# Reading a Charged Helical Face: Antibody Changes on YhbY

## The site and the starting interface

A protein surface rich in lysine and glutamate is awkward for an antibody. Each charged side chain is well satisfied by water, so a binder must repay that loss with a partner of opposite charge or a well-placed hydrogen bond. The nonpolar patches between the charges are small, and a side chain must fit them closely to gain anything. The target here, the ribosome assembly RNA-binding protein YhbY from Spirochaetota, presents such a surface: mainly helices, with a short strand and loops beside them.

Both the structures and the verdicts below come from computation; no binding has been measured.

Target YhbY: MKLSAYQKKYLKSLSHAMKANTQIGKEGLSESLIQKIDKDLSDHELLKIKALESADLEIKETASLLAEKLNCTVIKVIGRTIVLFRENPLNEKDTFTACGAYGSKNLLHKTEA

Starting antibody, heavy and light variable domains: VH: QVQLVQSGAEVKKPGSSVKVSCKASGGSISNGAVSWVRQAPGQGLEWMGWITLNVDLTNYAQKFQGRVIITADESSNTAYMELNSLKSEDTAVYYCAKMGYRRGRSGYLRDYVGLGIWGQGTMVTVSS VL: DIVLTQTPLSLPVSLGDQASISCRSSQSVDPDSLYSFFHWYLQKPGQSPKLLIYKISNRLSGVPDRFSGSGSGTDFTLKISRVEAEDLGVYFCSQDVYLKTITFGAGTKLELK

Modelled complex:
Amino acid sequence: MKLSAYQKKYLKSLSHAMKANTQIGKEGLSESLIQKIDKDLSDHELLKIKALESADLEIKETASLLAEKLNCTVIKVIGRTIVLFRENPLNEKDTFTACGAYGSKNLLHKTEA
Amino acid sequence: QVQLVQSGAEVKKPGSSVKVSCKASGGSISNGAVSWVRQAPGQGLEWMGWITLNVDLTNYAQKFQGRVIITADESSNTAYMELNSLKSEDTAVYYCAKMGYRRGRSGYLRDYVGLGIWGQGTMVTVSS
Amino acid sequence: DIVLTQTPLSLPVSLGDQASISCRSSQSVDPDSLYSFFHWYLQKPGQSPKLLIYKISNRLSGVPDRFSGSGSGTDFTLKISRVEAEDLGVYFCSQDVYLKTITFGAGTKLELK
Repeated sequence: MKLSAYQKKYLKSLSHAMKANTQIGKEGLSESLIQKIDKDLSDHELLKIKALESADLEIKETASLLAEKLNCTVIKVIGRTIVLFRENPLNEKDTFTACGAYGSKNLLHKTEA
Repeated sequence: QVQLVQSGAEVKKPGSSVKVSCKASGGSISNGAVSWVRQAPGQGLEWMGWITLNVDLTNYAQKFQGRVIITADESSNTAYMELNSLKSEDTAVYYCAKMGYRRGRSGYLRDYVGLGIWGQGTMVTVSS
Repeated sequence: DIVLTQTPLSLPVSLGDQASISCRSSQSVDPDSLYSFFHWYLQKPGQSPKLLIYKISNRLSGVPDRFSGSGSGTDFTLKISRVEAEDLGVYFCSQDVYLKTITFGAGTKLELK
């Protein structure tokens, strides 16, 4: 999936106030951690990942690896922080509340004209 | 299925430059890295470099550092390799190739399988 | 720098023979690595190289089961149980470091006696 320049800017702005959902520690990136990130992308669409200083990783290369394995987009790499996005149009929505009170994440529908 | 189609053969003089194009179809050029690999007549494969658009990263083999420029244009879905200061030793077939992926063994969406997708090659001949 | 040493460089065979190609790496391959991998490619006359075996021993879809890859550490082998005419060409081993380097062996030409 391709994101427009406006969509990327929107997702970057959303990510600014986020706390890191996942950390990569001294054990580095593992298959079990990648499976956790896959689930978290499906549930939330937008994730912030922090590679702790104890993780002996090259951050940009790791971000690219994650994007390729998980079929997701790298929104931002700053320092040791990676922001990933994967649209999940199948996320369940709670339609019984006022606009903006949905229980699921479907971030790009808010940016479409 | 992703396909890579390269520009046609070129004949160049020593000291000039060549720019080979690699157009993707059936998928985006920005999905994964694009590698350039060359093969002189009767010789083996020689990796030249990678580009990936998802983190804006380019990496070149040391032998080509300073002479090769690898770029990509997402809007035309095309990658490019430019080789400068050509010599007769640069006579070769130039390939673009992309990483291939399969369904992962441990339940991951995709698993890296090496250079699974190759262009048809572009012959570049450098002679006076 | 990774160095791959293929032997033999030329392998004359009769159709129906078993063939064996060796590749030795200067750097050990961890089969659980997310960043470093070992592969085999075949280049038939007049064609682009094609991926044959990935991650030491996995046949790509469409590759006949007469091809098998094996090995560990620094020593790897490609075997063809019964050589057919379509198997003739040059076989390359390869070791990747993700987004860093790709190294190829010098190639082994499988050709008729």

Residues are numbered sequentially along each chain, not by an antibody scheme. "The parent" is the best design so far, and each mutant is compared with it.

In the starting model, heavy CDR-H3 lies along target E68, K69 and L70, with heavy Y101 and R110 both hydrogen bonding at E68. Heavy CDR-H2 covers target S64 and V74. The light chain reaches target L29 and S30 through L34, S64 and L65 through Y98, and the acidic pair E58 and E61 through K100.

## Heavy CDR-H3 and the light-chain edge

The first mutant carries heavy G107→N, in CDR-H3. G107 makes no steady contact with the target. Predicted affinity is essentially unchanged, and the parent stays. N107 finds no target partner either, while heavy N54, in CDR-H2, loses its hydrogen bond and packing at target S64. An added polar side chain that meets nothing probably has little to offer.

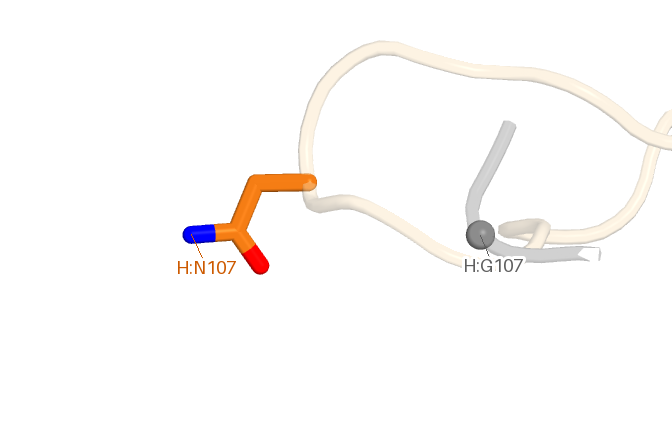
Heavy G107→N, with the old binder laid onto the new pose, the old side chain in gray and the new one in orange; no target residue, which would be blue, is close enough to be drawn. Throughout, dashed lines are the polar contacts of just the one model drawn; the text counts only contacts that most of the models share.

The next mutant joins heavy R105→S with light L99→I. Heavy R105 has no steady target contact, and light L99, in CDR-L3, packs against target E61. Together the changes are predicted to strengthen binding, and this mutant becomes the parent. S105 comes only into light contact with target Q35, and I99 keeps the packing on E61. The contacts hardly explain the gain, and the two changes cannot be separated.

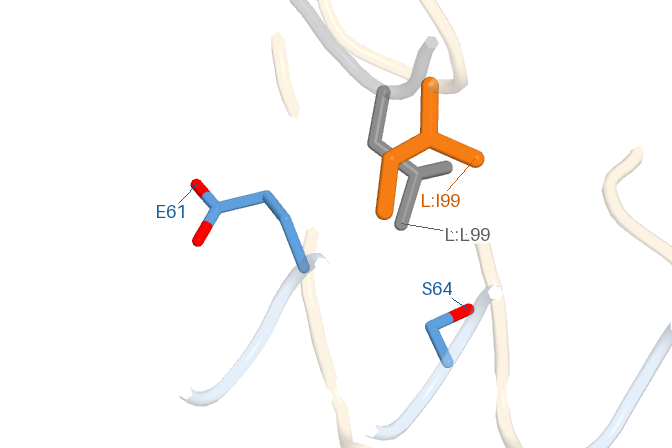
Light L99→I, with target E61 and S64.

## Heavy CDR-H2 and the arginine of CDR-H3

Heavy V55→A shortens a CDR-H2 side chain that packs against target A63, S64 and V74. The change is predicted to weaken binding, so the parent is kept. A55 still packs on S64 and V74 but no longer on A63, and heavy N54 gives up its contacts with S64 for a backbone pairing with V74. The smaller side chain probably buries less nonpolar surface.

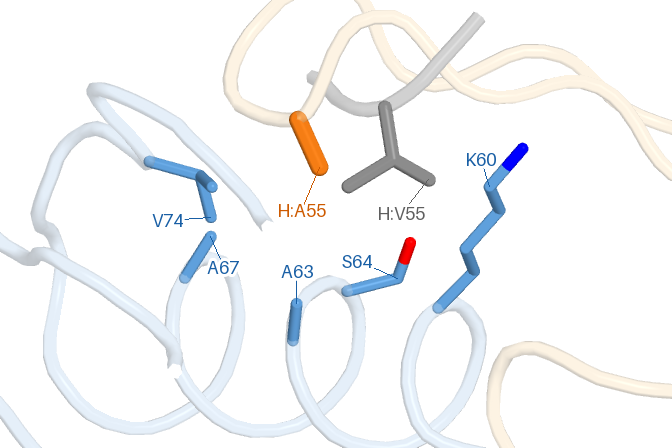
Heavy V55→A, with target K60, A63, S64, A67 and V74.

Heavy Y101→N/R110→Y alters two CDR-H3 residues that meet at target E68. Y101 hydrogen bonds to E68 and packs on it. R110 forms a salt bridge with E68, hydrogen bonds to its backbone and packs on N71, while its own backbone pairs with K69. Predicted affinity is lower, and the mutant is set aside. N101 only grazes E68; Y110 keeps the backbone pairing and the packing on N71 but loses the contacts with E68. Lost polar and charged contacts at that glutamate are a likely cause, though this mutant cannot divide the blame.

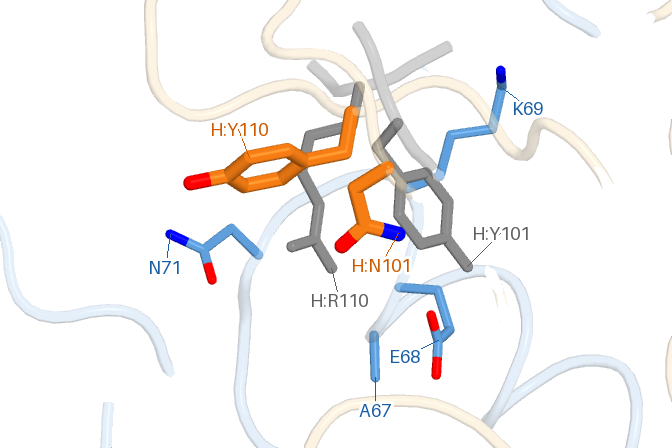
Heavy R110→Y and Y101→N, with target A67, E68, K69 and N71.

Heavy R110→L tests the arginine position alone, starting from the same contacts with E68, K69 and N71. The complex is predicted to be destabilized, and the parent remains. L110 retains backbone hydrogen bonding with K69 and packs on that lysine, but its side chain has nothing to offer E68. Leucine carries no charge and cannot hydrogen bond through its side chain, which plausibly accounts for the loss.

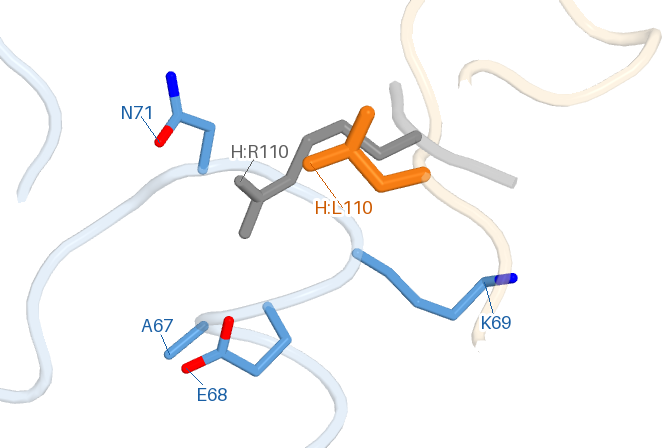
Heavy R110→L, with target A67, E68, K69 and N71.

## The light-chain tyrosine and its heavy-chain neighbors

Heavy L109→K/light L34→Y changes one residue on each chain. Heavy L109 packs on target D38 and L70; light L34, in CDR-L1, packs on L29, S30, E31 and I34. The mutant is predicted to bind about as well as the parent, which is retained. K109 forms a salt bridge with E31 and packs on K69, and Y34 adds a hydrogen bond to the backbone of E31 while still packing on L29, S30 and I34. Meanwhile heavy Y101 loses its hydrogen bond to E68. New polar contacts may simply be offsetting lost ones.

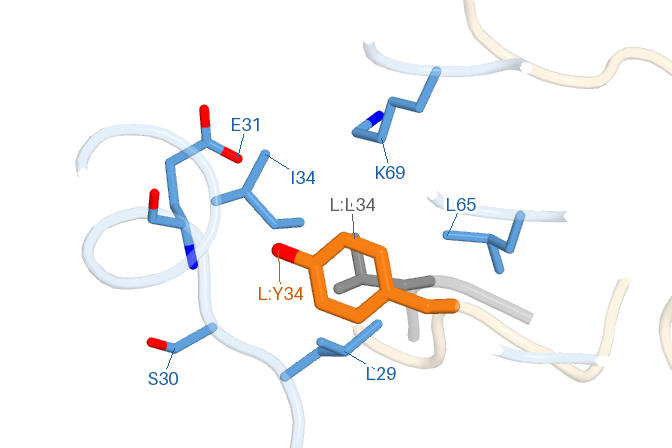
Light L34→Y, with target L29, S30, E31, I34, L65 and K69.

Light Y98→S acts at the center of CDR-L3. Y98 packs on target S64 and L65, and hydrogen bonds to the S64 side chain and to the backbone of both residues. Without the tyrosine, predicted affinity is lower, and the change is not kept. S98 makes only slight contact with L65. Serine still has a hydroxyl, but it is probably too small to replace the ring.

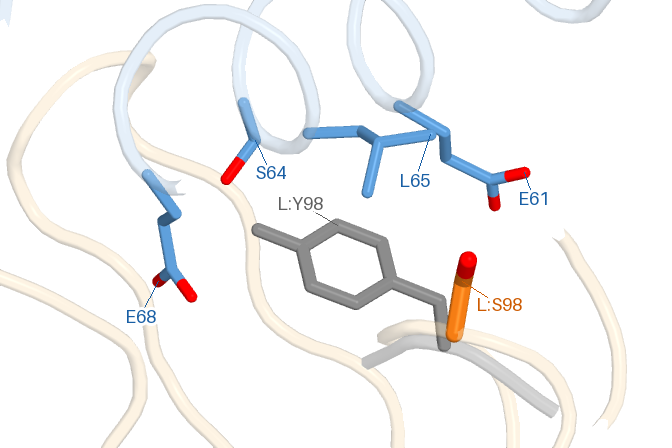
Light Y98→S, with target E61, S64, L65 and E68.

Heavy Y112→F removes a single hydroxyl from a CDR-H3 residue that has no steady contact with the target. This change is predicted to stabilize the complex, and the mutant becomes the new parent. F112 packs on target L65, E68 and K69, and light Y98 now reaches E68 as well. The less polar ring may sit more readily against L65 and the nonpolar parts of its charged neighbors.

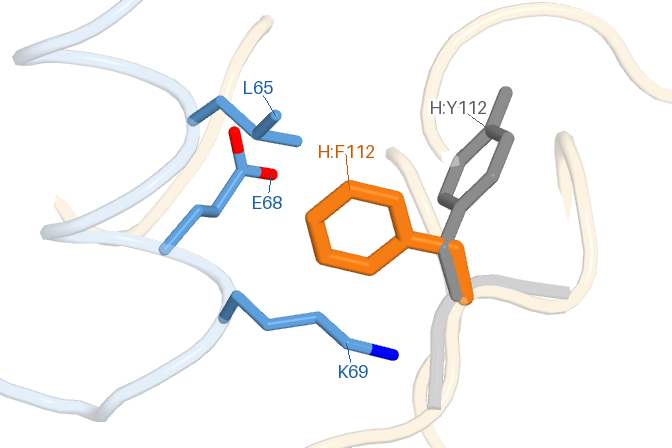
Heavy Y112→F, with target L65, E68 and K69.

Light Y35→A/Y98→W alters two light-chain aromatics. Y35, in CDR-L1, packs on target L65. Y98 packs on S64, L65 and E68, and hydrogen bonds to S64 and E68. The pair is predicted to weaken binding, leaving the parent in place. W98 preserves the packing but makes none of the hydrogen bonds, while A35 barely meets L65. Lost polar contacts and lost aromatic surface could each contribute, and the two are not separated.

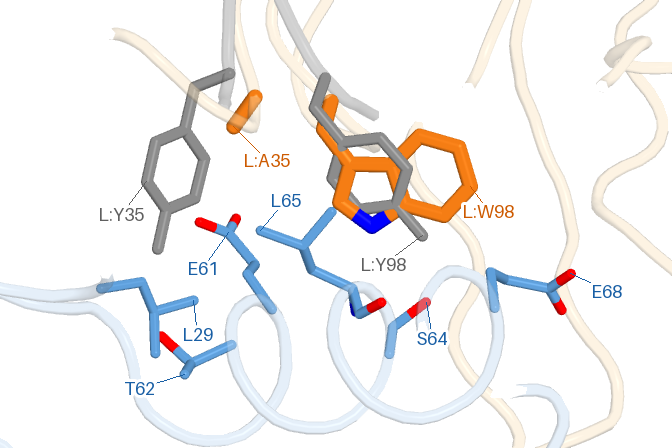
Light Y98→W and Y35→A, with target L29, E61, T62, S64, L65 and E68.

Heavy R110→Q returns to the arginine. In the current parent, R110 hydrogen bonds to the backbone of target E68, packs on N71 and holds K69 through its own backbone. Predicted affinity falls sharply, and the change is rejected. Yet Q110 keeps all of those hydrogen bonds, exchanging only the packing on N71 for packing on K69. The contacts alone do not explain so large a drop; the missing positive charge near E68 is one plausible factor, shared by every replacement tried here.

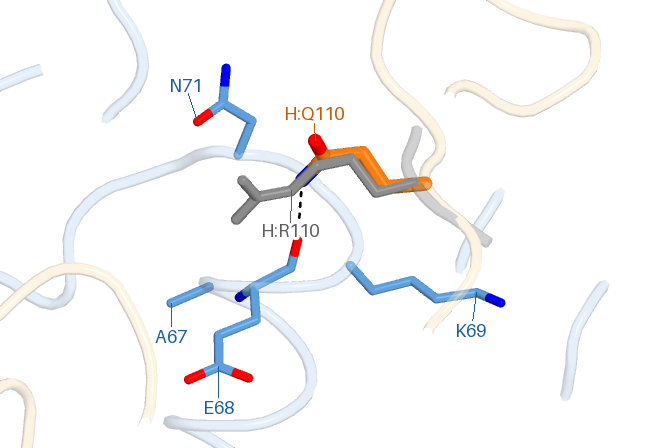
Heavy R110→Q, with target A67, E68, K69 and N71.

Light Y98→V puts a small nonpolar side chain where the tyrosine packs on S64, L65 and E68 and hydrogen bonds to S64 and E68. A large loss of affinity is predicted, and the parent stands. V98 only skims L65. Valine has neither the aromatic surface nor the hydroxyl, so both kinds of contact disappear.

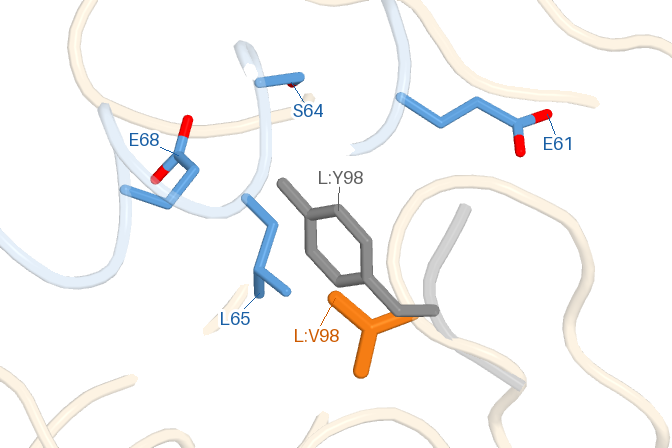
Light Y98→V, with target E61, S64, L65 and E68.

Light Y98→I/I99→N changes the same tyrosine together with its neighbor, which packs on target E61. The mutant is predicted to bind less well, and neither change is carried forward. I98 is left with a faint contact at L65, whereas N99 hydrogen bonds to S64 and to the backbone of E61. The new polar contacts evidently do not make up the difference in the prediction, perhaps because the tyrosine's ring and hydroxyl are both gone.

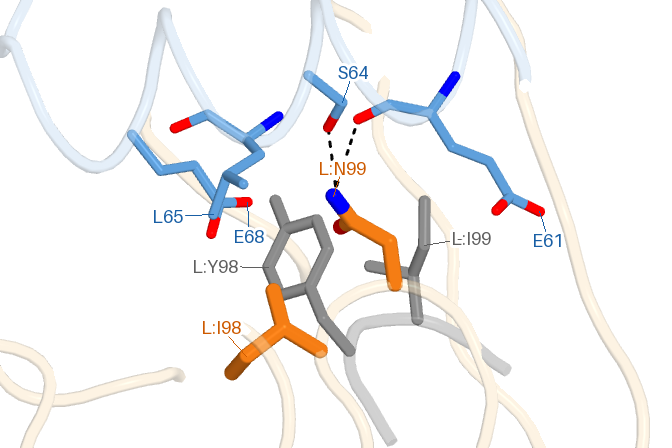
Light Y98→I and I99→N, with target E61, S64, L65 and E68.

## Heavy CDR-H2 and the outer CDR contacts

Heavy T52→V/N54→Q changes two CDR-H2 residues. In the parent, T52 lightly touches target S64, and N54 lies near A67 and V74 without a firm contact. Together the changes are predicted to strengthen binding, and the mutant becomes the parent. V52 stays much as T52 was, but Q54 packs on V74 and hydrogen bonds to its backbone. Heavy E74, in the framework, also gains a salt bridge with target K8. The longer amide side chain may help by reaching V74, although the valine's share is unknown.

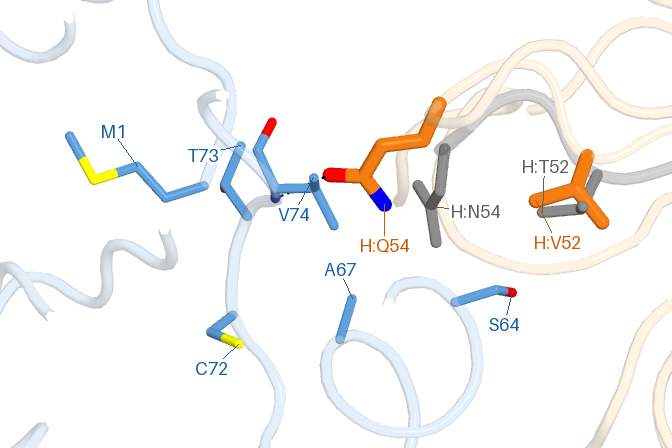
Heavy N54→Q and T52→V, with target M1, S64, A67, C72, T73 and V74.

Heavy Y101→W/S106→P pairs two CDR-H3 changes. Y101 packs on and hydrogen bonds to target E68, and S106 lies loosely against D38. The complex is predicted to be less stable, and the parent is retained. W101 has no steady target contact, while P106 shifts to a faint touch on Q35. Tryptophan is aromatic but lacks the tyrosine hydroxyl, which may matter beside a glutamate; proline's effect on the loop cannot be excluded.

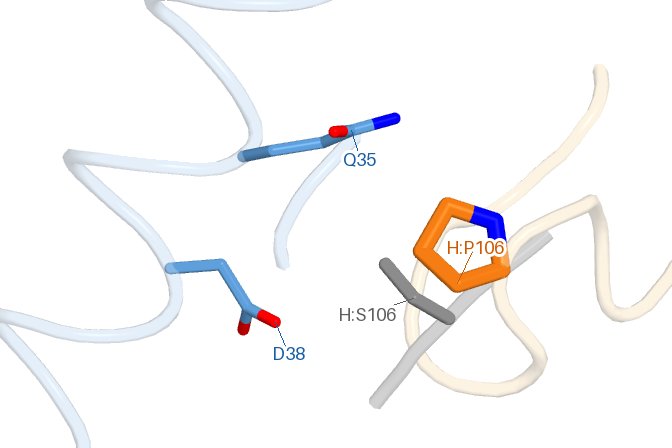
Heavy S106→P, with target Q35 and D38.

Heavy D56→I/light K100→H touches the edges of both chains. Heavy D56 makes slight contact with target K60, while light K100 forms salt bridges with E58 and E61. Predicted affinity is lower, so both changes are dropped. I56 has the same faint contact, and H100 keeps packing and a hydrogen bond at E61 but no salt bridge. Histidine is mostly uncharged at neutral pH, a likely handicap between two glutamates, though the isoleucine may also contribute.

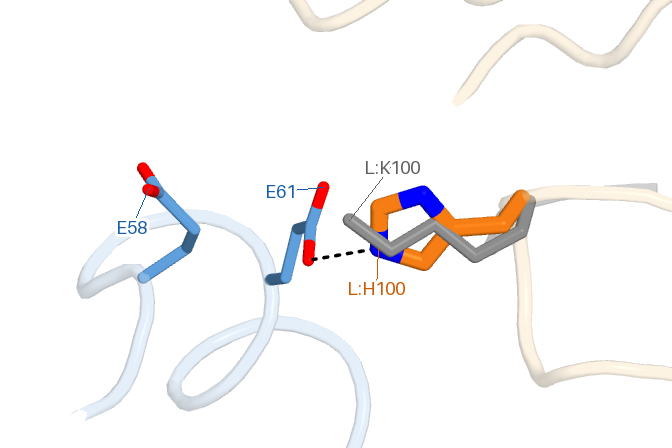
Light K100→H, with target E58 and E61.

Heavy Y101→Q tests the tyrosine at target E68 by itself. Binding is predicted to weaken, and the parent is unchanged. Q101 makes no steady target contact, and heavy R110 loses its hydrogen bond to the backbone of E68. Glutamine is polar but has no aromatic ring, so polarity alone seems insufficient.

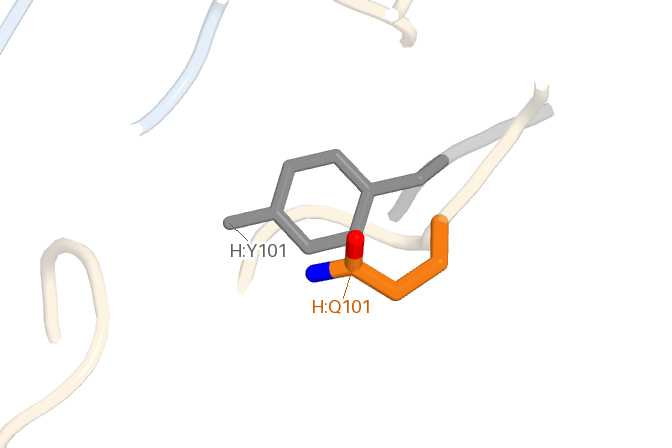
Heavy Y101→Q, with the old binder laid onto the new pose; no target residue is close enough to be drawn.

Heavy A33→Q/M99→N changes two residues, in CDR-H1 and CDR-H3, that each brush target E68. The mutant is predicted to match the parent, with no clear gain, and is not adopted. N99 forms a hydrogen bond to E68, while Q33 adds nothing firm. Heavy V55 loses its packing on K60, which may cancel the benefit.

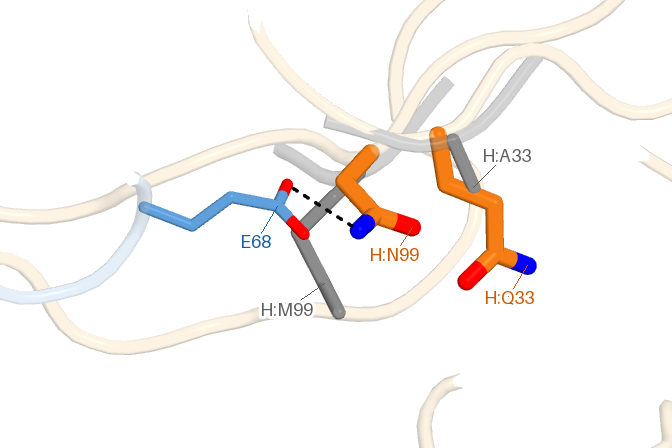
Heavy M99→N and A33→Q, with target E68.

## The complete interface and what the target wants

The best design is therefore the parent that gained heavy T52→V/N54→Q. It also carries heavy R105→S, heavy Y112→F and light L99→I, and its predicted affinity is far higher than that of the starting antibody.

Best design, heavy and light variable domains: VH: QVQLVQSGAEVKKPGSSVKVSCKASGGSISNGAVSWVRQAPGQGLEWMGWIVLQVDLTNYAQKFQGRVIITADESSNTAYMELNSLKSEDTAVYYCAKMGYRRGSSGYLRDFVGLGIWGQGTMVTVSS VL: DIVLTQTPLSLPVSLGDQASISCRSSQSVDPDSLYSFFHWYLQKPGQSPKLLIYKISNRLSGVPDRFSGSGSGTDFTLKISRVEAEDLGVYFCSQDVYIKTITFGAGTKLELK

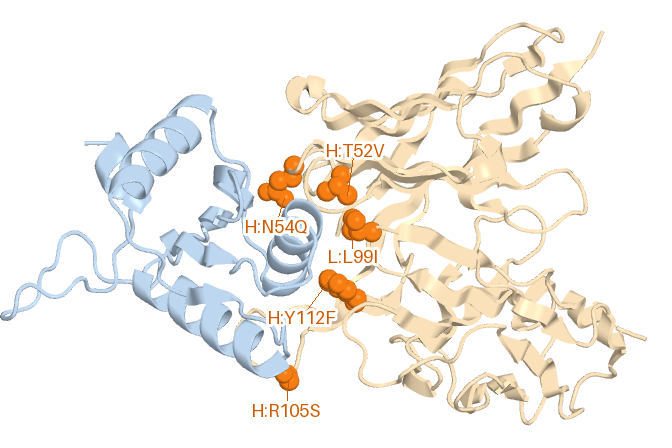
The whole final complex, with the target in pale blue, the binder in pale orange and the side chains that differ from the start shown as orange spheres.

The predictions favor a binder that treats target E68 as its polar anchor. Heavy position 110 wants arginine: tyrosine, leucine and glutamine all score as weaker, although the tyrosine came with a second change. Heavy 101 wants tyrosine, with both ring and hydroxyl; glutamine alone is worse, and asparagine and tryptophan fare no better in pairs.

Beside that anchor, light 98 also wants tyrosine. Serine and valine alone are predicted to weaken binding, and the mutants containing tryptophan or isoleucine point the same way. Heavy 112 favors phenylalanine over tyrosine against L65, E68 and K69.

On the CDR-H2 side, heavy 55 prefers valine to the smaller alanine. Glutamine at heavy 54 is promising for its reach to V74, but it was tried only together with T52→V. At the acidic edge, a lysine at light 100 suits E58 and E61, with the caution that its replacement was also paired.

What to avoid is trimming the tyrosines, removing the arginine's charge, or assuming that any new hydrogen bond will pay for lost packing.